Scientist: The target is a nuclear transport factor 2 family protein, possibly just one domain of it. The site spans a helix near the start of the chain, the loop before it and a neighboring strand.

The target sequence is: MPDPAIEAIAAFHRWNDAFNSRDVETQIAHLHFPHLRLAENQFRVWETGDDFRAGEDNLTDRLNAEGWHHTDSLKVDVVQAGDDKVHLAIRQSRRRADGVEYKPFNTLWIFTKIDGRWGVQFRSSFLASSASRVRPQPLPEAPEASI

The starting design, a 68-residue minibinder, is: MRKVKMSELAKVLKEIAEHMDFNEKEMEVLEEVIEKLRKKYPNGEFTLTQLFDIILAVKKRVKEEAEQ

This is the structural model for those sequences.
């Protein structure tokens, strides 16, 4: 009884564990290419696993610079699910080593099943990408906690 | 919107556990949790989100016990 939603959510958790351990090869194994990420209304495209791998040292440096220790998934909701495509809405939370939340954010993930394998094809994120940190962002007076 | 009834709970949780690479200890704890849920919520219905929360809680508990 393989349920696409179950397979996609499990793949997300495996990807997230790999992200937290900075295991780039396991991350790539859970992506499909081209892989697209939308953040601050700017697209980034990885055409291949090599493209993804090439950027991961820089990302690790930026995560360390902001005091990141790990990212938690606080809630994973299935928005739409079909035989070979699943949309997940995920509430994520970047944490310090002592577990303190410092950057909550929402994302939308699109998983596709291609050649019998589930992988992430697209991510939309309310988290600012590292490539877009160069300009000041006007922030709300306080983060909204009720949504 | 998919709900999992108590009659299917064990089957679906074990399917998730297979996708999450549960070891023998994690499966033992999961079986204990299933039994407690059956007693507490004999007519319960659960969403996939709730079932994954259960799975993650089992993994966390086993990891913490191993670190003591």
């Amino acid at each position: 009884m393989p349920d696409p939603a179950i397979e996609a959510i499990a793949a997300f958790h495996r990807w997230n564990d790999a992200f937290n351990s900075r295991d780039v090869e396991t991350q790539i194994a859970h992506l499909h290419f081209p892989h697209l990420r939308l953040a601050e209304n700017q697209f980034r495209v990885w055409e291949t696993g090599d493209d993804f791998r090439a950027g991961e040292d820089n990302l690790t440096d930026r995560l360390n610079a902001e005091g990141w220790h790990h990212t938690d998934s606080l809630k994973v909701d299935v928005v739409q699910a079909g035989d070979d495509k699943v949309h997940l809405a995920i509430r994520q939370s970047r944490r310090r080593a002592d577990g303190v939340e410092y950057k909550p954010f929402n994302t939308l993930w699109i998983f596709t099943k291609i050649d019998g394998r589930w992988g992430v094809q697209f991510r939309s994120s309310f988290l600012a990408s590292s490539a877009s940190r160069v300009r000041p962002q006007p922030l709300p007076e306080a983060p909204e906690a009720s949504i | 919107m998919r709900k999992v009834k108590m009659s299917e709970l064990a089957k679906v949780l074990k399917e998730i556990a297979e996708h999450m690479d549960f070891n023998e200890k994690e499966m033992e704890v999961l079986e204990e949790v299933i039994e407690k849920l059956r007693k507490k919520y004999p007519n319960g219905e659960f969403t996939l989100t709730q079932l994954f929360d259960i799975i993650l809680a089992v993994k966390k508990r086993v990891k913490e016990e191993a670190e003591q």

Colleague: Each mutant is compared with the template, the best design so far. The structures and binding effects are all predictions, not measurements, and may be mistaken.

Scientist: What does His19Ser do in the binder's first helix?

Colleague: His19 rests against target Glu7, and its backbone hydrogen-bonds to target Arg14. The replacement is predicted to be harmless, with no gain, so the template stays. Serine keeps the backbone bond, which may explain the tolerance, although the Glu7 contact goes, as does a bond from binder Thr49 to target Asp77.

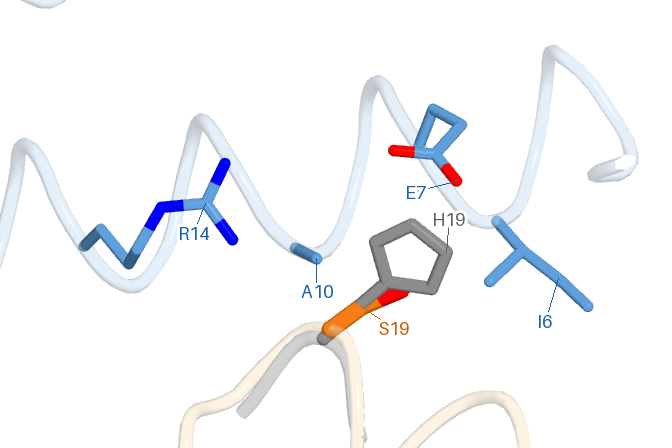
His19Ser is shown near target Glu7, Ala10 and Arg14, with the old side chain gray, the new one orange and target residues blue. Dashes in these pictures mark polar contacts in a single prediction; the discussion ignores those that don't recur across predictions.

Scientist: And Phe52Val, in the third helix?

Colleague: Phe52 lies across Ile6, Ile9, Ala10 and His13 of the target helix. This mutant is predicted to bind much worse, and it cannot be placed reliably. Valine is probably too small to cover that largely nonpolar patch.

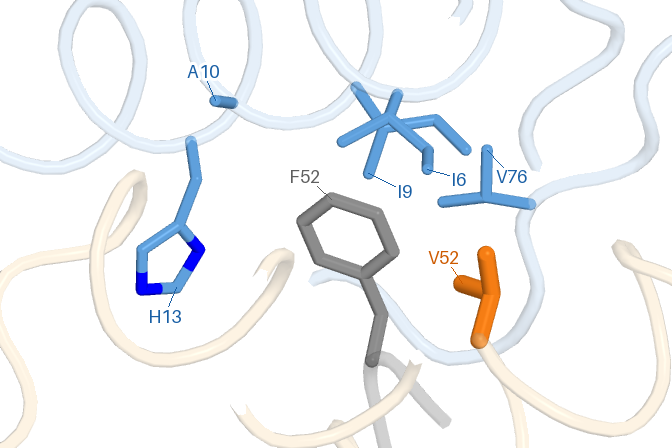
Phe52Val is shown with target Ile6, Ile9, Ala10 and His13.

Scientist: What about Arg2Lys/Met6Gln/Met20Tyr/Leu48Tyr?

Colleague: Arg2, in the binder's opening loop, forms a salt bridge with target Asp3. In the first helix, Met6 has no stable partner and Met20 meets target Ala10 and His13. Leu48, in the third, touches target Ile6. The combination is predicted to bind better and becomes the template.

The binder shifts, and Tyr48 spans target Ala5, Ile6, Ile9 and Val78, while Lys2 and Tyr20 only graze the surface. Binder Met1 gains target Asp77 and binder His19 rearranges its hydrogen bonds, but Thr49 loses Asp77 and Leu56 leaves His13. The larger ring at 48 may help by bridging helix and strand, though this mutant cannot separate the four replacements.

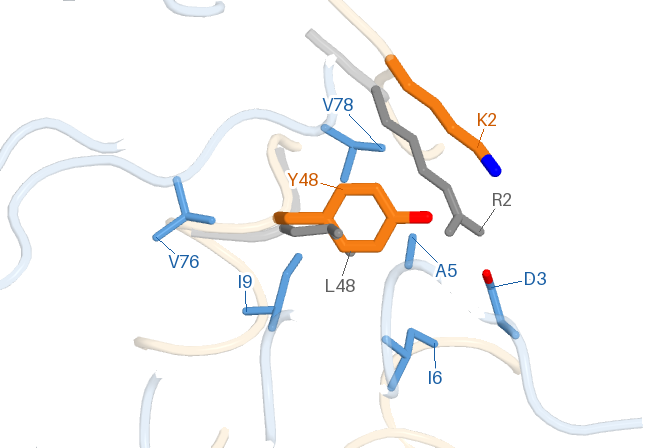
Leu48Tyr and Arg2Lys appear near target Asp3, Ala5, Ile6, Ile9 and Val78, with the old binder laid onto the new pose.

Scientist: What happens with Lys2Ile?

Colleague: Lys2 only brushes target Asp3 and Val78. Isoleucine is predicted to be helpful and is carried forward. It nestles against target Val78 and Gln80, and its backbone hydrogen-bonds to that of Val78. A beta-branched side chain favors an extended backbone, which plausibly suits pairing with the target strand.

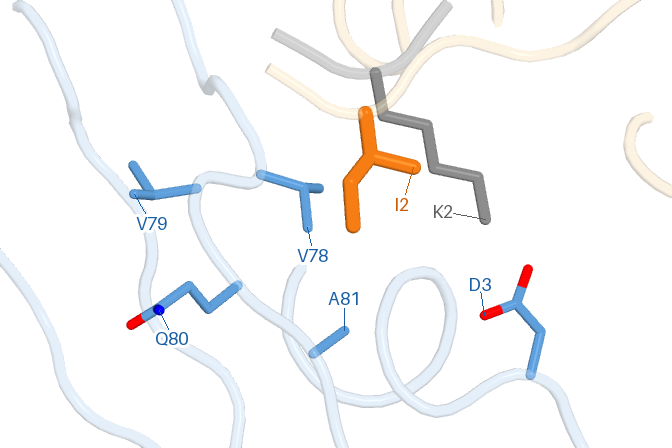
Lys2Ile is shown with target Asp3, Val78 and Gln80.

Scientist: How does His19Tyr fare?

Colleague: In this template, His19 hydrogen-bonds to target Glu7 and touches target Ala10. Tyrosine is predicted to be very harmful. It keeps Ala10 and bonds to target Arg14 instead of Glu7, while binder Val12 loses target Ile6 and Phe52 loses Ala10. Since serine was tolerated earlier without touching Glu7, the likelier problem is bulk that disturbs nearby packing.

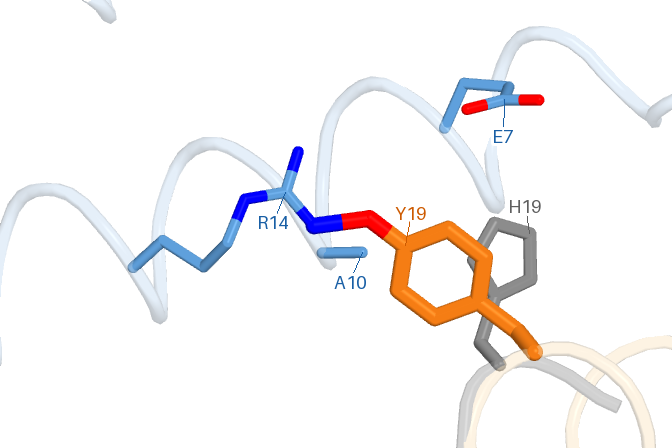
His19Tyr appears beside target Glu7, Ala10 and Arg14, with the old binder laid onto the new pose.

Scientist: And Met1Phe, at the binder's tip?

Colleague: Met1 leans on target Asp77. The mutant is predicted to bind far worse. The binder sits differently, with Phe1 against target Ser21. A rigid ring may fit beside the strand less easily than flexible methionine, but the contacts don't establish why.

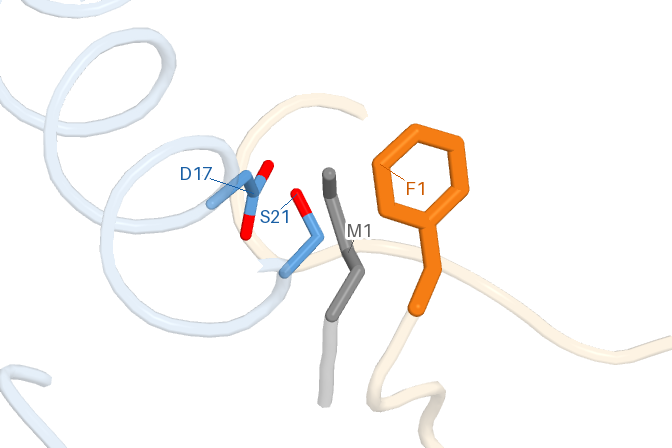
Met1Phe appears near target Asp17 and Ser21, with the old binder laid onto the new pose.

Scientist: What does reversing a charge with Glu15Lys do?

Colleague: Glu15, in the first helix, hydrogen-bonds to the backbone of target Asp3 and touches Ile6, but lies near the target's similarly charged Glu7. Lysine is predicted to be harmful. It merely skims target Met1 and Ile6, so losing the bond and packing apparently outweighs any relief from repulsion.

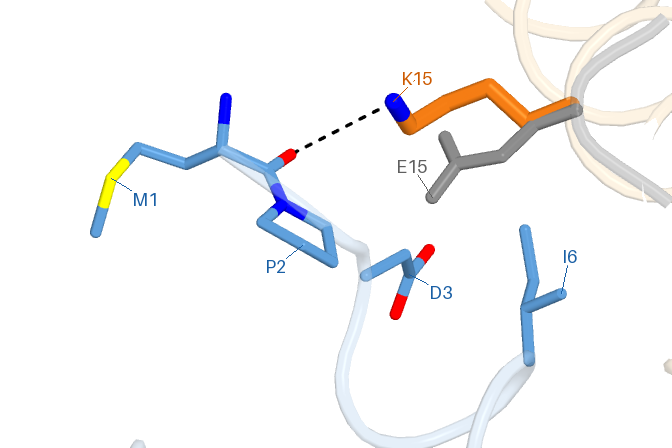
Glu15Lys is shown with target Met1, Pro2, Asp3 and Ile6.

Scientist: And next door, Ile16Leu?

Colleague: Ile16 sits against target Ile6. With leucine, the design is predicted to bind much worse, and no dependable arrangement emerges. The two side chains are the same size, so their branching may matter.

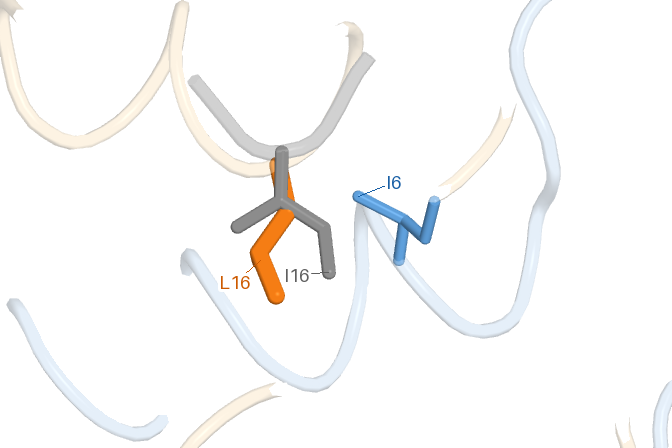
Ile16Leu is shown beside target Ile6.

Scientist: What about restoring the starting residue with Tyr48Leu?

Colleague: Tyr48 now hydrogen-bonds to target Asp3 as well as covering Ala5, Ile6, Ile9 and Val78. The reversal is predicted to be very harmful. Leucine reaches neither Asp3 nor Val78, and the binder shifts, with Met1 losing target Asp77 and Ile2 losing its backbone bond and target Gln80. This isolates tyrosine's contribution and suggests that it also steadies the opening loop on the strand.

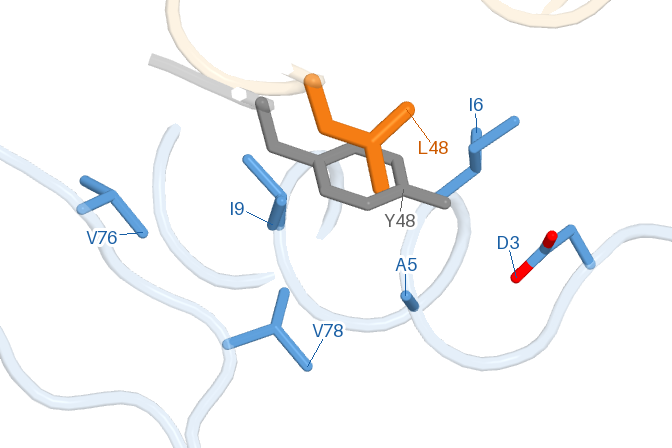
Tyr48Leu is shown with target Asp3, Ala5, Ile6, Ile9 and Val78.

Scientist: How does Ile2Arg/Ala10Pro/Tyr20Pro/Thr47Ser compare?

Colleague: Ile2 holds target Val78 and Gln80, and Tyr20 grazes target His13. The binder's own Ala10 and its loop residue Thr47 make no lasting contact. This mutant is predicted to bind far worse. It docks differently, with Arg2 along target Asp72, Ser73 and Leu74, and Pro20 on target Asp3 and Ile6. Two prolines could distort the first helix, but their effect cannot be separated from the other replacements.

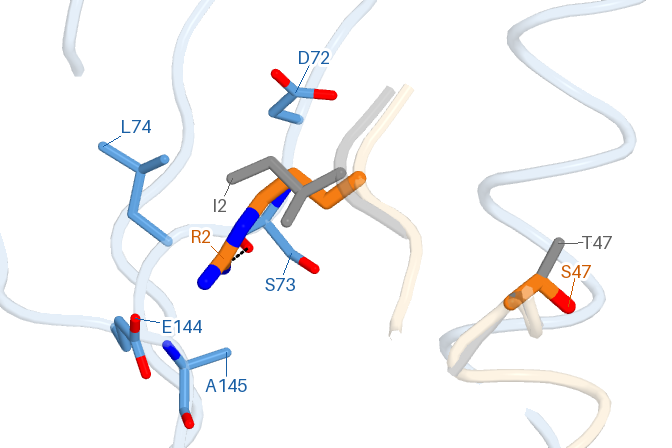
Ile2Arg and Thr47Ser appear with target Asp72, Ser73, Leu74, Glu144 and Ala145, with the old binder laid onto the new pose.

Scientist: What does Leu56Phe do?

Colleague: Leu56, in the third helix, has no consistent target contact in this template. The mutant is predicted to bind much better and becomes the new template. Phe56 settles against target His13, probably because its longer, flat side chain reaches a ring that leucine no longer holds.

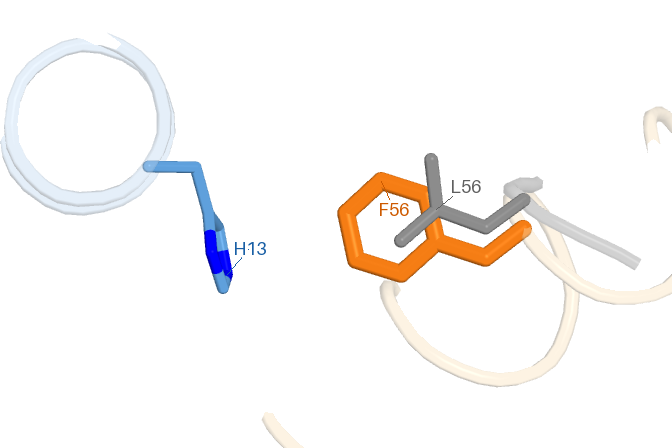
Leu56Phe is shown beside target His13.

Scientist: And Ile2Glu/Glu15Lys/Tyr20Asn/Tyr48His?

Colleague: Ile2 pairs with the target strand, Glu15 and Tyr48 bond to target Asp3 and touch Ile6, and Tyr20 skims target Ala10 and His13. Together the replacements are predicted to be very harmful, leaving the binder's position uncertain. Glu15Lys was unfavorable alone, and losing nonpolar surface at 2 and 48 may add to the cost.

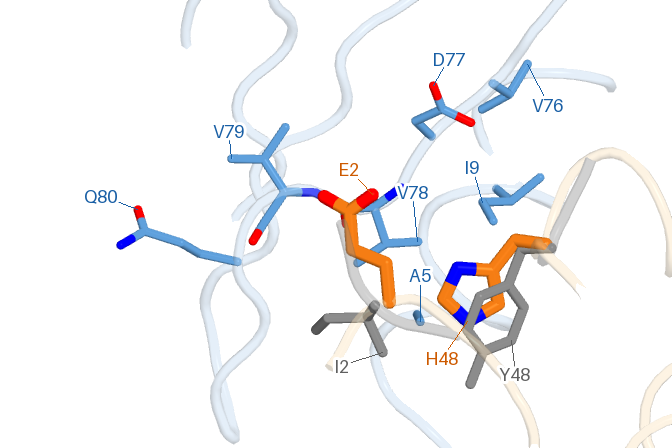
Tyr48His and Ile2Glu appear near target Ala5, Ile9, Val78 and Gln80, with the mutant laid onto the earlier design's pose.

Scientist: How does Tyr48Leu fare with Phe56 present?

Colleague: Tyr48 still links target Asp3, the helix and Val78. The mutant is again predicted to bind much worse. Leucine keeps only target Ile9, Ile2 loses its backbone bond, and binder Val12 leaves target Ile6. Phe56 seemingly cannot compensate.

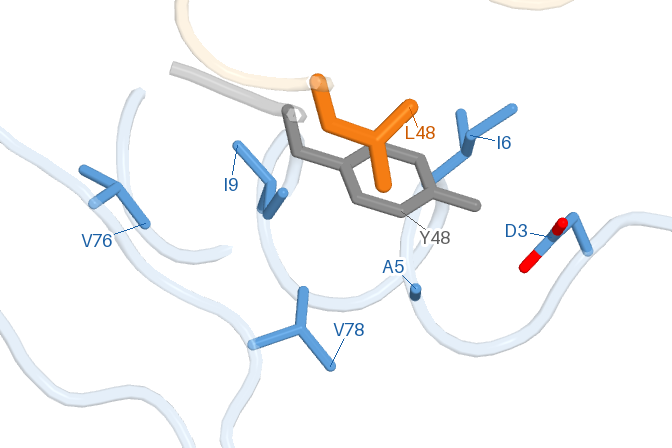
Tyr48Leu is shown among target Asp3, Ala5, Ile6, Ile9 and Val78.

Scientist: What about Met1Val/Ile16Leu/His19Phe/Phe56Leu?

Colleague: On the target, Met1 touches Asp77, Ile16 meets Ile6, His19 engages Glu7 and Ala10, and Phe56 rests on His13. This combination is predicted to bind far worse and has no trustworthy placement. Leucine at either 16 or 56 was much poorer in single comparisons, so several losses probably combine.

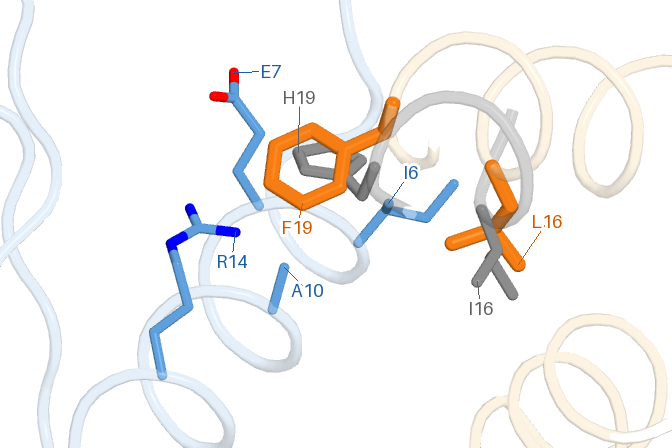
His19Phe and Ile16Leu are shown with target Ile6, Glu7, Ala10 and Arg14.

Scientist: What happens with Tyr48Phe?

Colleague: That keeps the ring lying between target helix and strand but removes the hydroxyl that bonds to target Asp3. It is predicted to be harmful, though less so than leucine. Phenylalanine retains target Ala5, Ile9 and Val78, but both it and binder Val12 lose Ile6. Ring and hydroxyl each seem to contribute.

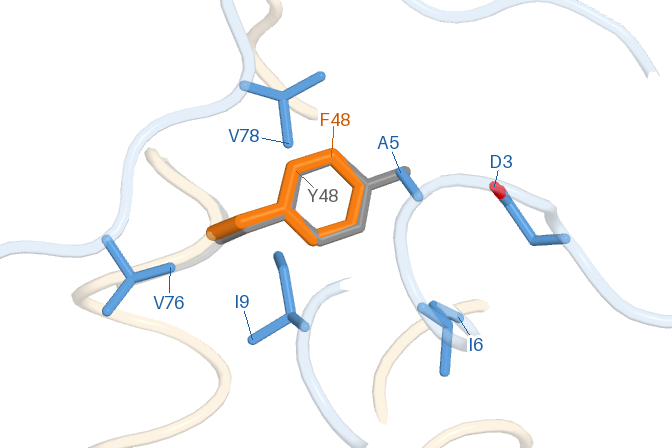
Tyr48Phe is shown with target Asp3, Ala5, Ile6, Ile9 and Val78.

Scientist: And Phe52Ala?

Colleague: Phe52 still covers target Ile6, Ile9, Ala10 and His13. The alanine mutant is predicted to bind much worse, with no clear docking position. As with valine, a small side chain presumably leaves the center of the interface unfilled.

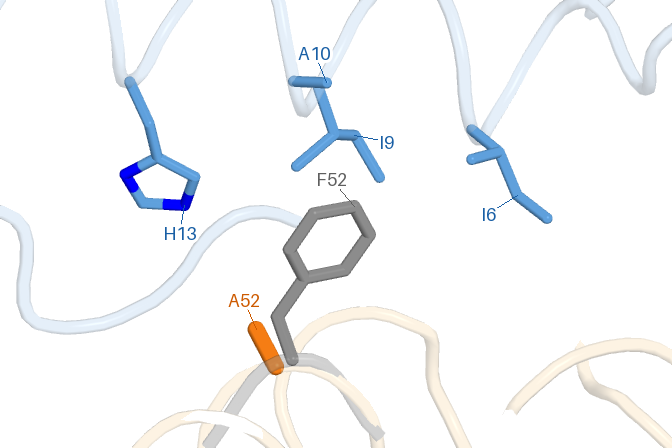
Phe52Ala appears with target Ile6, Ile9, Ala10 and His13, with the mutant laid onto the earlier design's pose.

Scientist: What does Ile16Leu do alone on this template?

Colleague: Ile16 still touches target Ile6. The replacement is predicted to be very harmful here too. Yet leucine keeps that contact, and binder Glu15 gains packing against target Pro2 and Asp3, so the contacts don't explain the loss.

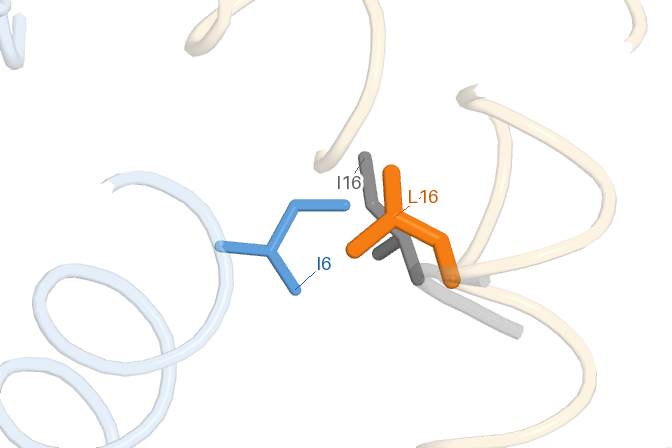
Ile16Leu is shown next to target Ile6.

Scientist: Which design comes out best overall?

Colleague: The one carrying Arg2Ile/Met6Gln/Met20Tyr/Leu48Tyr/Leu56Phe. It is predicted to bind much better than the start, with a confidently modelled interface. Gln6 and Tyr20 come along without evidence that either helps by itself.

Its sequence is: MIKVKQSELAKVLKEIAEHYDFNEKEMEVLEEVIEKLRKKYPNGEFTYTQLFDIIFAVKKRVKEEAEQ

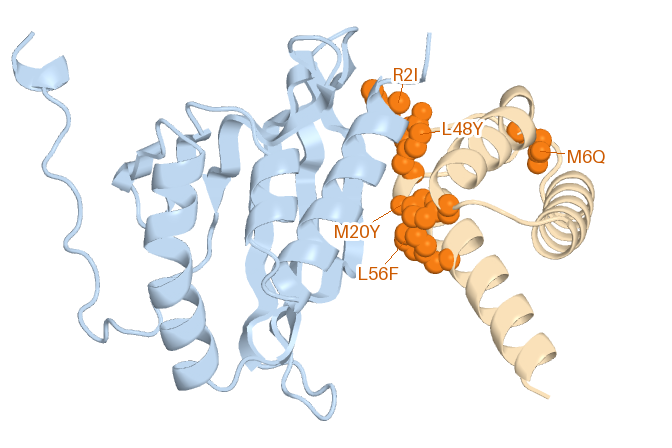
The whole final complex is shown with the target pale blue, the binder pale orange and side chains that differ from the start as orange spheres.

Scientist: So what does this target want from a binder?

Colleague: The predictions favor a row of aromatic residues on the binder's third helix. Tyr48 bridges the target's helix and strand while bonding to Asp3, Phe52 covers the nonpolar helix face, and Phe56 reaches target His13. Along the strand, they favor nonpolar, beta-branched Ile2 pairing with target Val78 and flexible Met1 on Asp77, with binder Thr49 bonding to the backbone of target Val76.

On the binder's first helix, they favor isoleucine at 16 against target Ile6, glutamate at 15 to bond with the Asp3 backbone, and a modest polar residue at 19. They argue against smaller side chains at 48, 52 or 56, leucine at 16, lysine at 15, tyrosine at 19, phenylalanine at 1 and, less certainly, prolines within that helix.